The surface our binder covers is mostly helical, with nonpolar side chains set among polar and charged ones. It belongs to the antitoxin component of a toxin-antitoxin system from Pseudomonadota. Every structure here is a computer model, and every binding outcome is a prediction drawn from those models.

Here is the target: MPQPPTPHERLRFLADLAQKEARHLALTDARLFAQPFTEARARSLAQDIDLAERADAFVARFGRLQDTLGDKLIPRHLEALGEKTGAAIDNLDKAERLGWVPSTEDWMAMRKLRNQMIHEYIDDPNILANALQSGHEYVATLVQVTNNILKDLEARGWRG

And here is the starting minibinder, our first lead: SEMEEFRALVGQIMEALENGELDEEVANKLLFRLLLVVKILRRKDPDSPEHKKARRLLREAEDAVKRGDYDGLREVYDEAG

Structure prediction before any mutation:
């Protein structure tokens, strides 16, 4: 029977996954927000299938990276350091203390934003435009968290 | 203004709580709209007193909603005016 991955093998897999997801998000972000996402652009989504598909990809990739980081990579990295993991907020507070997450408050705001964009139909184009533009403004934070964790893993020799 | 909109949204949360209509879905939608007001203020000037105040009041509103704390929401409402 195949052997289960070691904790460091699992960390390497999650780190590689997070890096790939961050690159895909950054590319999608750059394309979608080459111009600000205005109310007018939100109104055009009903007729502009290519724009609608890019917006959907952005939301999906934003959520996917945040889930990979928050639900998988951060807890596994904390465990490898000998930290106890628990509720999501406690893990994020530890990640903030360790310098991986700049602000637990901003992370929780990103979760609210992501939950609304993925799980709610937003009818109002002004609200939708503001939500998408707010997501764009958080992309640098998600990329920063990814890079902080990857840099820490490399420094410990756990990436390679 | 953004603070007038913030205050109005807090009032809607209070009304829903008082009427027994503040379920999880309604709460999440209204708190999300408060967050978006805070993001507009940040875009205008992240260092403004209004932005800093709105960020703090959002945290207080979120905590009060979690506890069903009408008096806490009333304090947020009053301070937003």

The binder has 81 residues, so any number above 100 belongs to the target. The binder's second helix lies against Ala109, Leu113, Ile127, Asn130 and Tyr138, while its third forms salt bridges with Glu105 and Lys112.

We begin with Arg33Asp/Lys39Glu/Arg59Ser/Glu62Trp. Against the current lead, this is predicted to leave us a poorer binder. In the lead, Arg33 rests on Ile127, Lys39 hydrogen-bonds to Tyr138, Arg59 pairs with Glu105, and Glu62 pairs with Lys112. The variant has no reliable placement on the target. Giving up those salt bridges while adding acids near an acidic surface may be responsible, but we cannot separate the mutations.

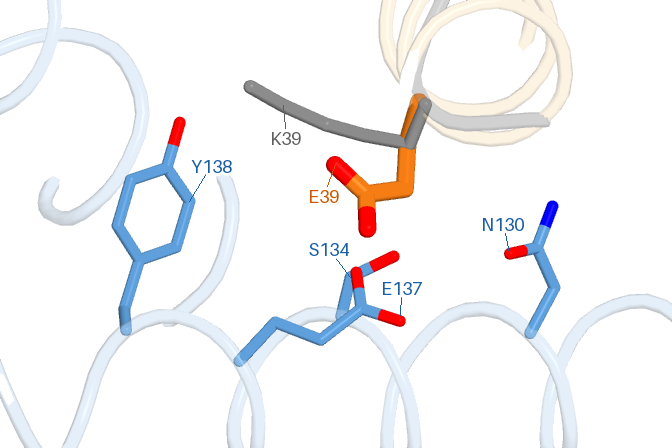
Lys39Glu is overlaid on the earlier pose near Asn130, Ser134, Glu137 and Tyr138, with the old side chain gray, the new one orange and target residues blue. Each close-up shows one of several predicted models, with close polar atoms joined by dashes; some don't hold up in repeat predictions, and the text doesn't count them.

Round two is Lys39Met alone, and in the model it performs far better than the current lead. Methionine gives up the hydrogen bond to Tyr138 but still lies against the ring, and it also meets Ser134. Elsewhere, Leu36 reaches Ala131, Arg42 reaches Tyr138, and Arg55 gains a salt bridge with Asp106. Methionine is long and flexible like lysine but uncharged, so it probably costs less to bury here. We carry it forward.

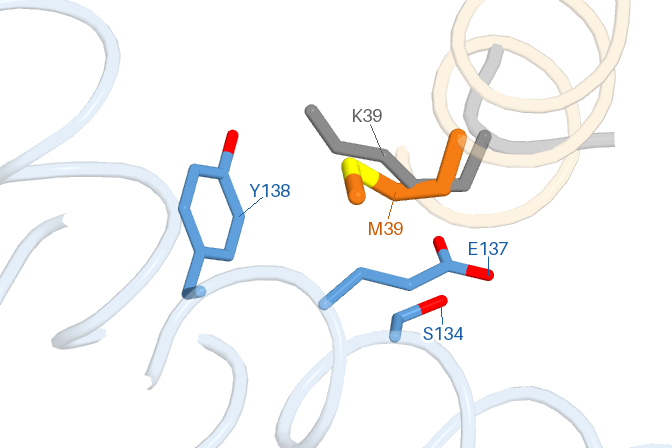
Lys39Met is shown with Ser134, Glu137 and Tyr138.

Once Leu36His/Arg55Leu/Arg59Met is in the sequence, predicted affinity is higher. His36 keeps leucine's contacts with Ile127 and Asn130, including a hydrogen bond to the latter, but lets go of Ala131. The arginines' salt bridges give way to packing, with Leu55 against Glu105 and Asp106, and Met59 against Glu105, Met108 and Ala109. Met39 moves off Tyr138 and onto Met110 and Leu113. Added nonpolar contact may outweigh the lost charge pairs, though the credit belongs to the set. This becomes the current lead.

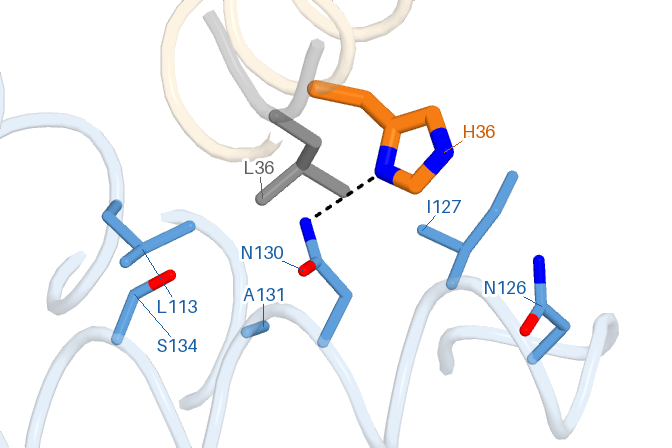
Leu36His is shown among Leu113, Ile127, Asn130 and Ala131.

The predicted effect of Leu35Gln/Met39Val/Met59Leu/Glu62Trp, in round four, is that binding gets neither stronger nor weaker. The binder shifts. Where Leu35 only packed, Gln35 hydrogen-bonds to Tyr138 and the backbone of Ala109. Val39 leaves Met110 and Leu113 for Glu137 and Tyr138, Leu59 adds Lys112, and Trp62 lies on Lys112 and Gln116 without the old salt bridge. Meanwhile, His36 and Arg43 lose their hydrogen bonds to Asn130. Gains and losses seem to cancel, and we keep the lead.

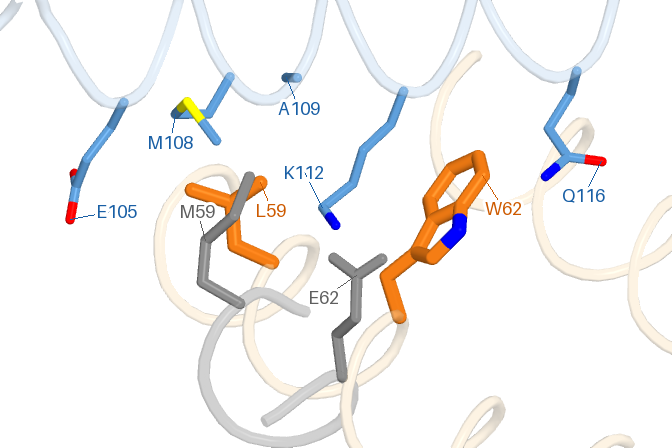
Met59Leu and Glu62Trp are shown with Glu105, Met108, Ala109, Lys112 and Gln116.

Next comes Arg42Met. The binding verdict from the model is that it has worsened greatly. Arg42 forms a salt bridge with Asp106, which methionine cannot make, and the variant finds no dependable pose. With a single mutation we can blame the position, and the missing positive charge is the natural explanation. Methionine is not carried forward.

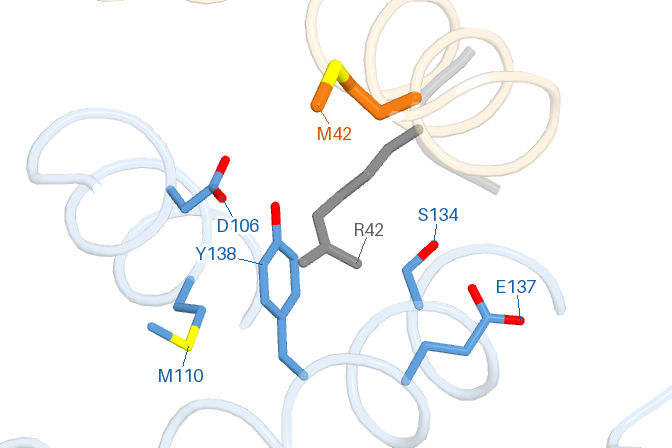
Arg42Met is shown near Asp106, Met110 and Tyr138.

For Asn28Leu/Phe32Glu/Leu55Ala, our model estimates sharply diminished binding. In the lead, Asn28 just brushes Gln116, Phe32 covers Gln116, Ile122 and Ile127, and Leu55 rests on Glu105 and Asp106. The new complex is too uncertain to read. A carboxylate should sit badly beside isoleucines, and alanine offers little to pack with, but either explanation is a guess. The lead stands.

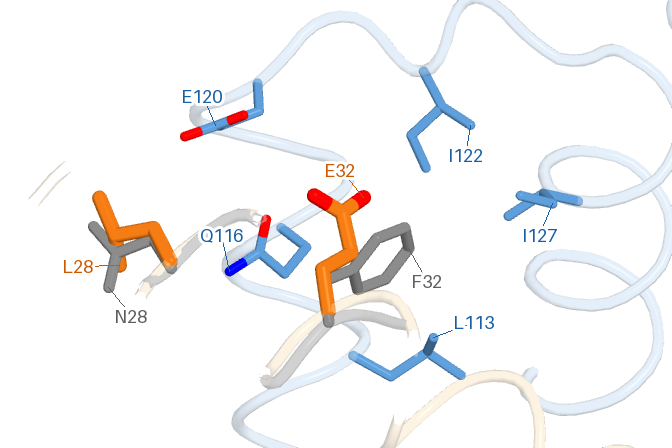
Phe32Glu and Asn28Leu are overlaid on the earlier pose near Gln116, Glu120, Ile122 and Ile127.

Round seven, Leu35Tyr/Met39Ser/His51Met/Leu55Lys, is predicted to give a much poorer binder than the current lead. Leu35 and Met39 both sit on Leu113, His51 grazes Asp106, and Leu55 lies beside it. No convincing arrangement replaces these contacts. Tyrosine may crowd the space that leucine fills, while serine is probably too small and polar to stand in for methionine. We keep none of these mutations.

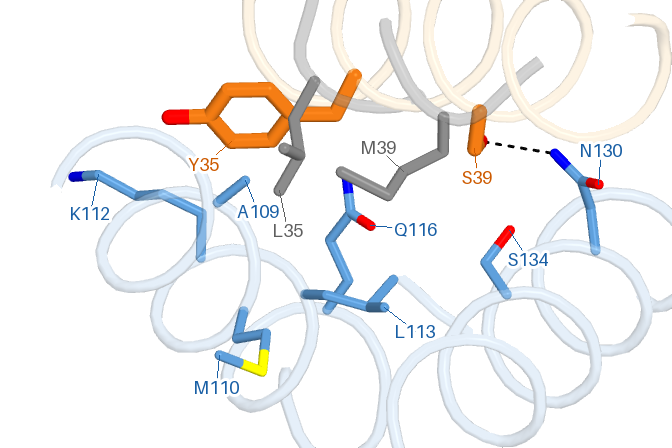
Leu35Tyr and Met39Ser are shown with Ala109, Met110, Lys112, Leu113 and Ser134.

Against the target, the Leu35Glu/His36Tyr/Ile40Ser variant performs far worse in the model than the current lead. It alters Leu35 over Ala109, Lys112 and Leu113, the hydrogen-bonding His36, and Ile40 at the edge of Asn130. The model cannot settle on a pose. Glutamine at 35 was tolerated in other company, so glutamate's charge is a suspect, as is tyrosine's bulk at 36. The lead is unchanged.

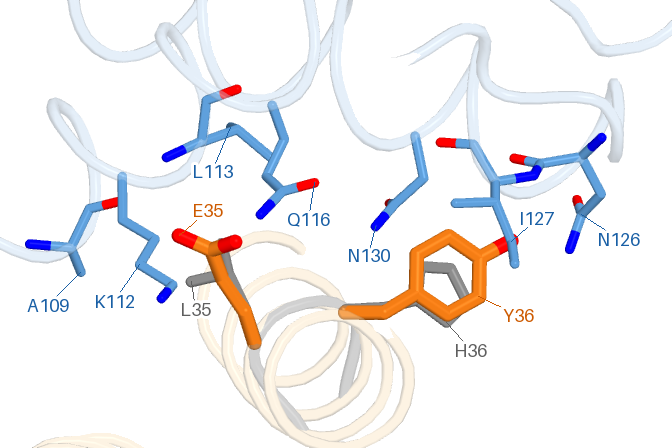
His36Tyr and Leu35Glu are overlaid on the earlier pose near Ala109, Leu113, Ile127 and Asn130.

With Phe32Val alone in the sequence, expected affinity is much lower. The phenylalanine ring spans Gln116, Ile122 and Ile127, and with valine the binder has no well-defined position. The smaller side chain may leave that patch underfilled in this particular sequence. The lead keeps Phe32.

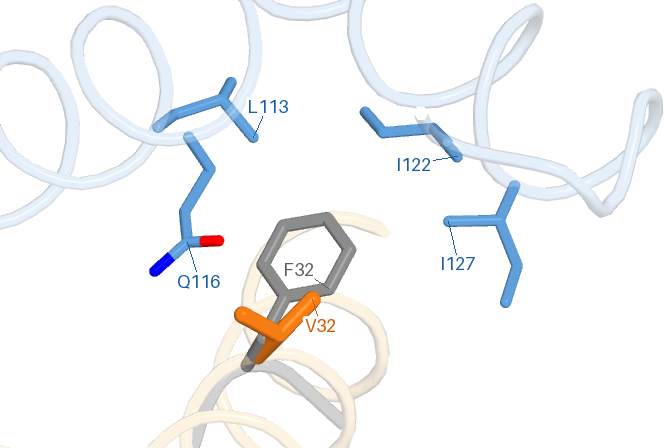
Phe32Val is overlaid on the earlier pose with Leu113, Gln116, Ile122 and Ile127.

In round ten, the effect of Met39Leu/Ile40Ala/Asp45Gly/Glu62Asn is predicted to be far weaker binding. Met39 reaches Met110, Leu113 and Ser134, and Glu62 pairs with Lys112, whereas Ile40 is peripheral and Asp45 sits in a loop with no lasting target contact. We get no trustworthy complex. Branched leucine may fit differently from methionine, and asparagine cannot form the salt bridge, but neither is tested alone. We stay with the lead.

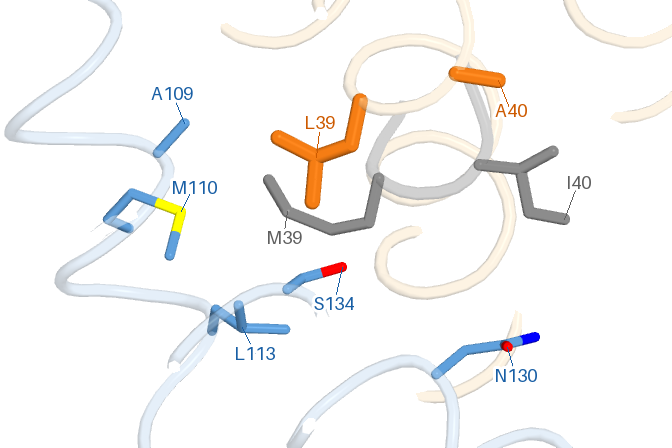
Met39Leu and Ile40Ala are shown near Met110, Leu113, Asn130 and Ser134.

Now take Ile40Glu/Arg43Ala/Glu62Arg, where the computed verdict is greatly worsened binding. In the lead, Arg43 hydrogen-bonds to Asn130, lies along Gln133 and Ser134, and pairs with Glu137. The variant docks in a different way. Ala43 only skims the target's Glu53, Glu40 holds no contact, and Arg62 lands on His119 and Ile122, pairing with Asp123. Removing the arginine anchor while reversing the charge that faced Lys112 plausibly undoes the original fit. We set this variant aside.

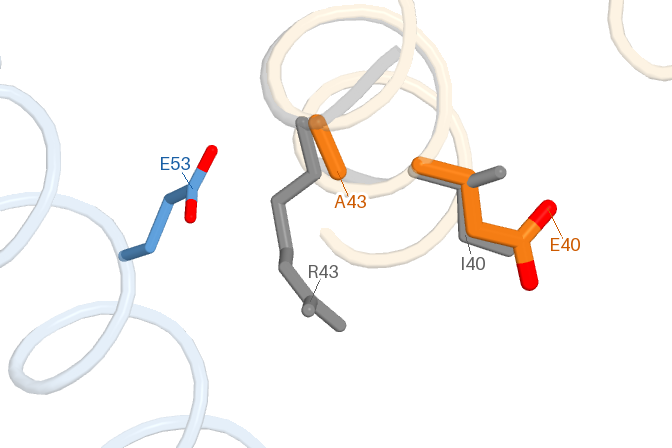
Arg43Ala and Ile40Glu are shown with the target's Glu53, with the old binder overlaid on the new pose.

Round twelve brings Asp23Pro/Phe32Val/His51Tyr/Glu75Ala, and our model estimates that it boosts binding. Tyr51 hydrogen-bonds to Asp106, which histidine only grazed. Val32 keeps Gln116 and Ile122 and trades Ile127 for Tyr121, which Asn28 now meets too. Leu35 moves from Ala109 toward Gln116, and Leu55 from Asp106 toward Ala109. Positions 23 and 75 make no persistent target contact before or after. Since Phe32Val alone was strongly unfavorable, its effect evidently depends on its companions. The whole set goes into the current lead.

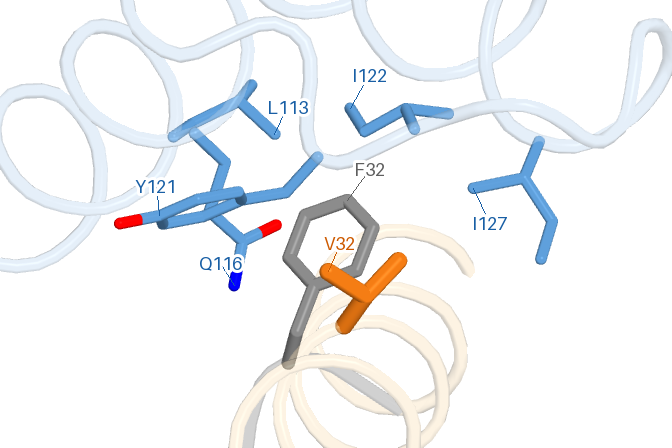
Phe32Val is shown with Leu113, Gln116, Tyr121, Ile122 and Ile127.

Against that lead, Arg33Leu is predicted to make a much poorer binder. Arg33 has only a glancing contact with Ile127, yet with leucine there the model cannot place the binder reliably. The contacts do not explain so large a loss. We keep the arginine.

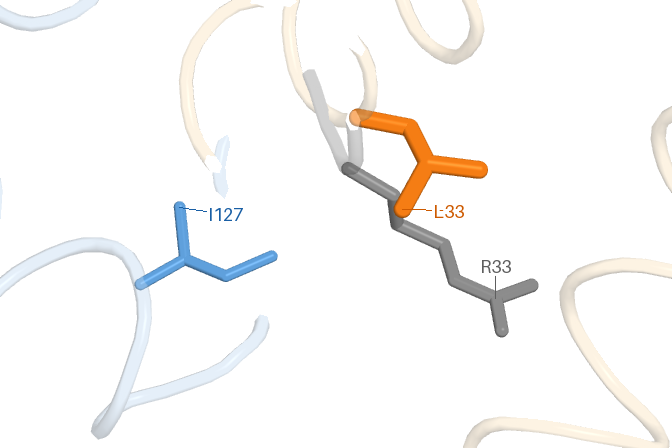
Arg33Leu is shown beside Ile127.

The Arg33Gly/Lys52Glu/Glu62Ile variant performs far worse than the current lead in the model. Besides Arg33, it replaces Lys52, at the fringe of Glu105, and Glu62, the partner of Lys112. No credible pose emerges. Glycine can destabilize a helix, Glu52 may repel Glu105, and isoleucine cannot form a salt bridge, so there are several possible causes. The lead holds.

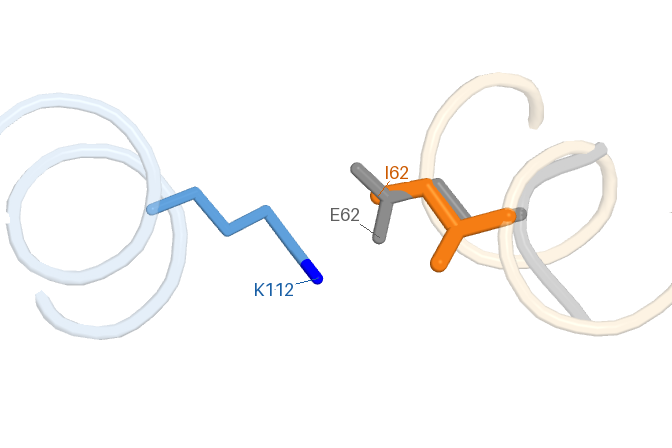
Glu62Ile is overlaid on the earlier pose beside Lys112.

Once Tyr51Ser is in the sequence, predicted affinity is much lower. Tyrosine hydrogen-bonds to Asp106, while serine keeps no contact with the target. The binder shifts, Leu35 leaves Gln116, Met39 leaves Leu113, and His36 loses its hydrogen bond to Asn130. Both side chains carry a hydroxyl, so tyrosine's reach and bulk are probably what matter. We keep Tyr51.

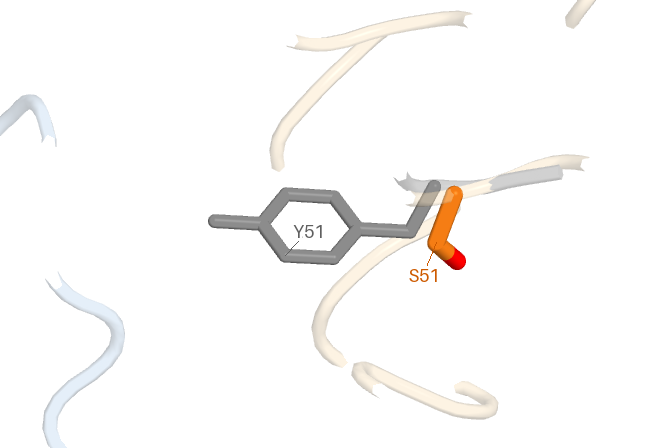
Tyr51Ser is shown with the old binder overlaid on the new pose and no target residue near enough to draw.

The best design overall is therefore the one from round twelve, carrying Asp23Pro/Phe32Val/Leu36His/Lys39Met/His51Tyr/Arg55Leu/Arg59Met/Glu75Ala. It is predicted to bind far better than the start, and its modeled interface is confident.

Here is its sequence: SEMEEFRALVGQIMEALENGELPEEVANKLLVRLLHVVMILRRKDPDSPEYKKALRLLMEAEDAVKRGDYDGLRAVYDEAG

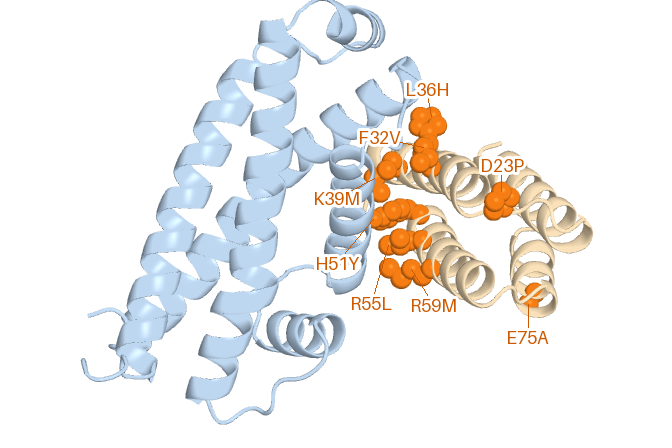
The whole final complex is shown with the target pale blue, the binder pale orange and side chains that differ from the start as orange spheres.

So what does this target want? The predictions favor an uncharged center on the binder's second helix, with flexible Met39 against Ala109, Met110 and Leu113, and Leu35 beside it. They favor a nonpolar residue at 32 near Ile122, with valine succeeding only alongside other mutations. Leu55 and Met59 add packing from the third helix, although they were never tested individually.

Around that center, the predictions favor side chains that can reach a polar partner: Arg42 and Tyr51 for Asp106, His36 for Asn130, and Arg43 for Asn130 and Glu137. Glu62 complements Lys112, though one variant lost that salt bridge at no net cost.

They argue against neutralizing 42, shrinking 51 to serine or replacing Arg33, however marginal it looks. On the weaker evidence of combined mutations, they also discourage acids at 32, 35 and 39. And they caution against assuming that a mutation behaves the same way alone as it does in company.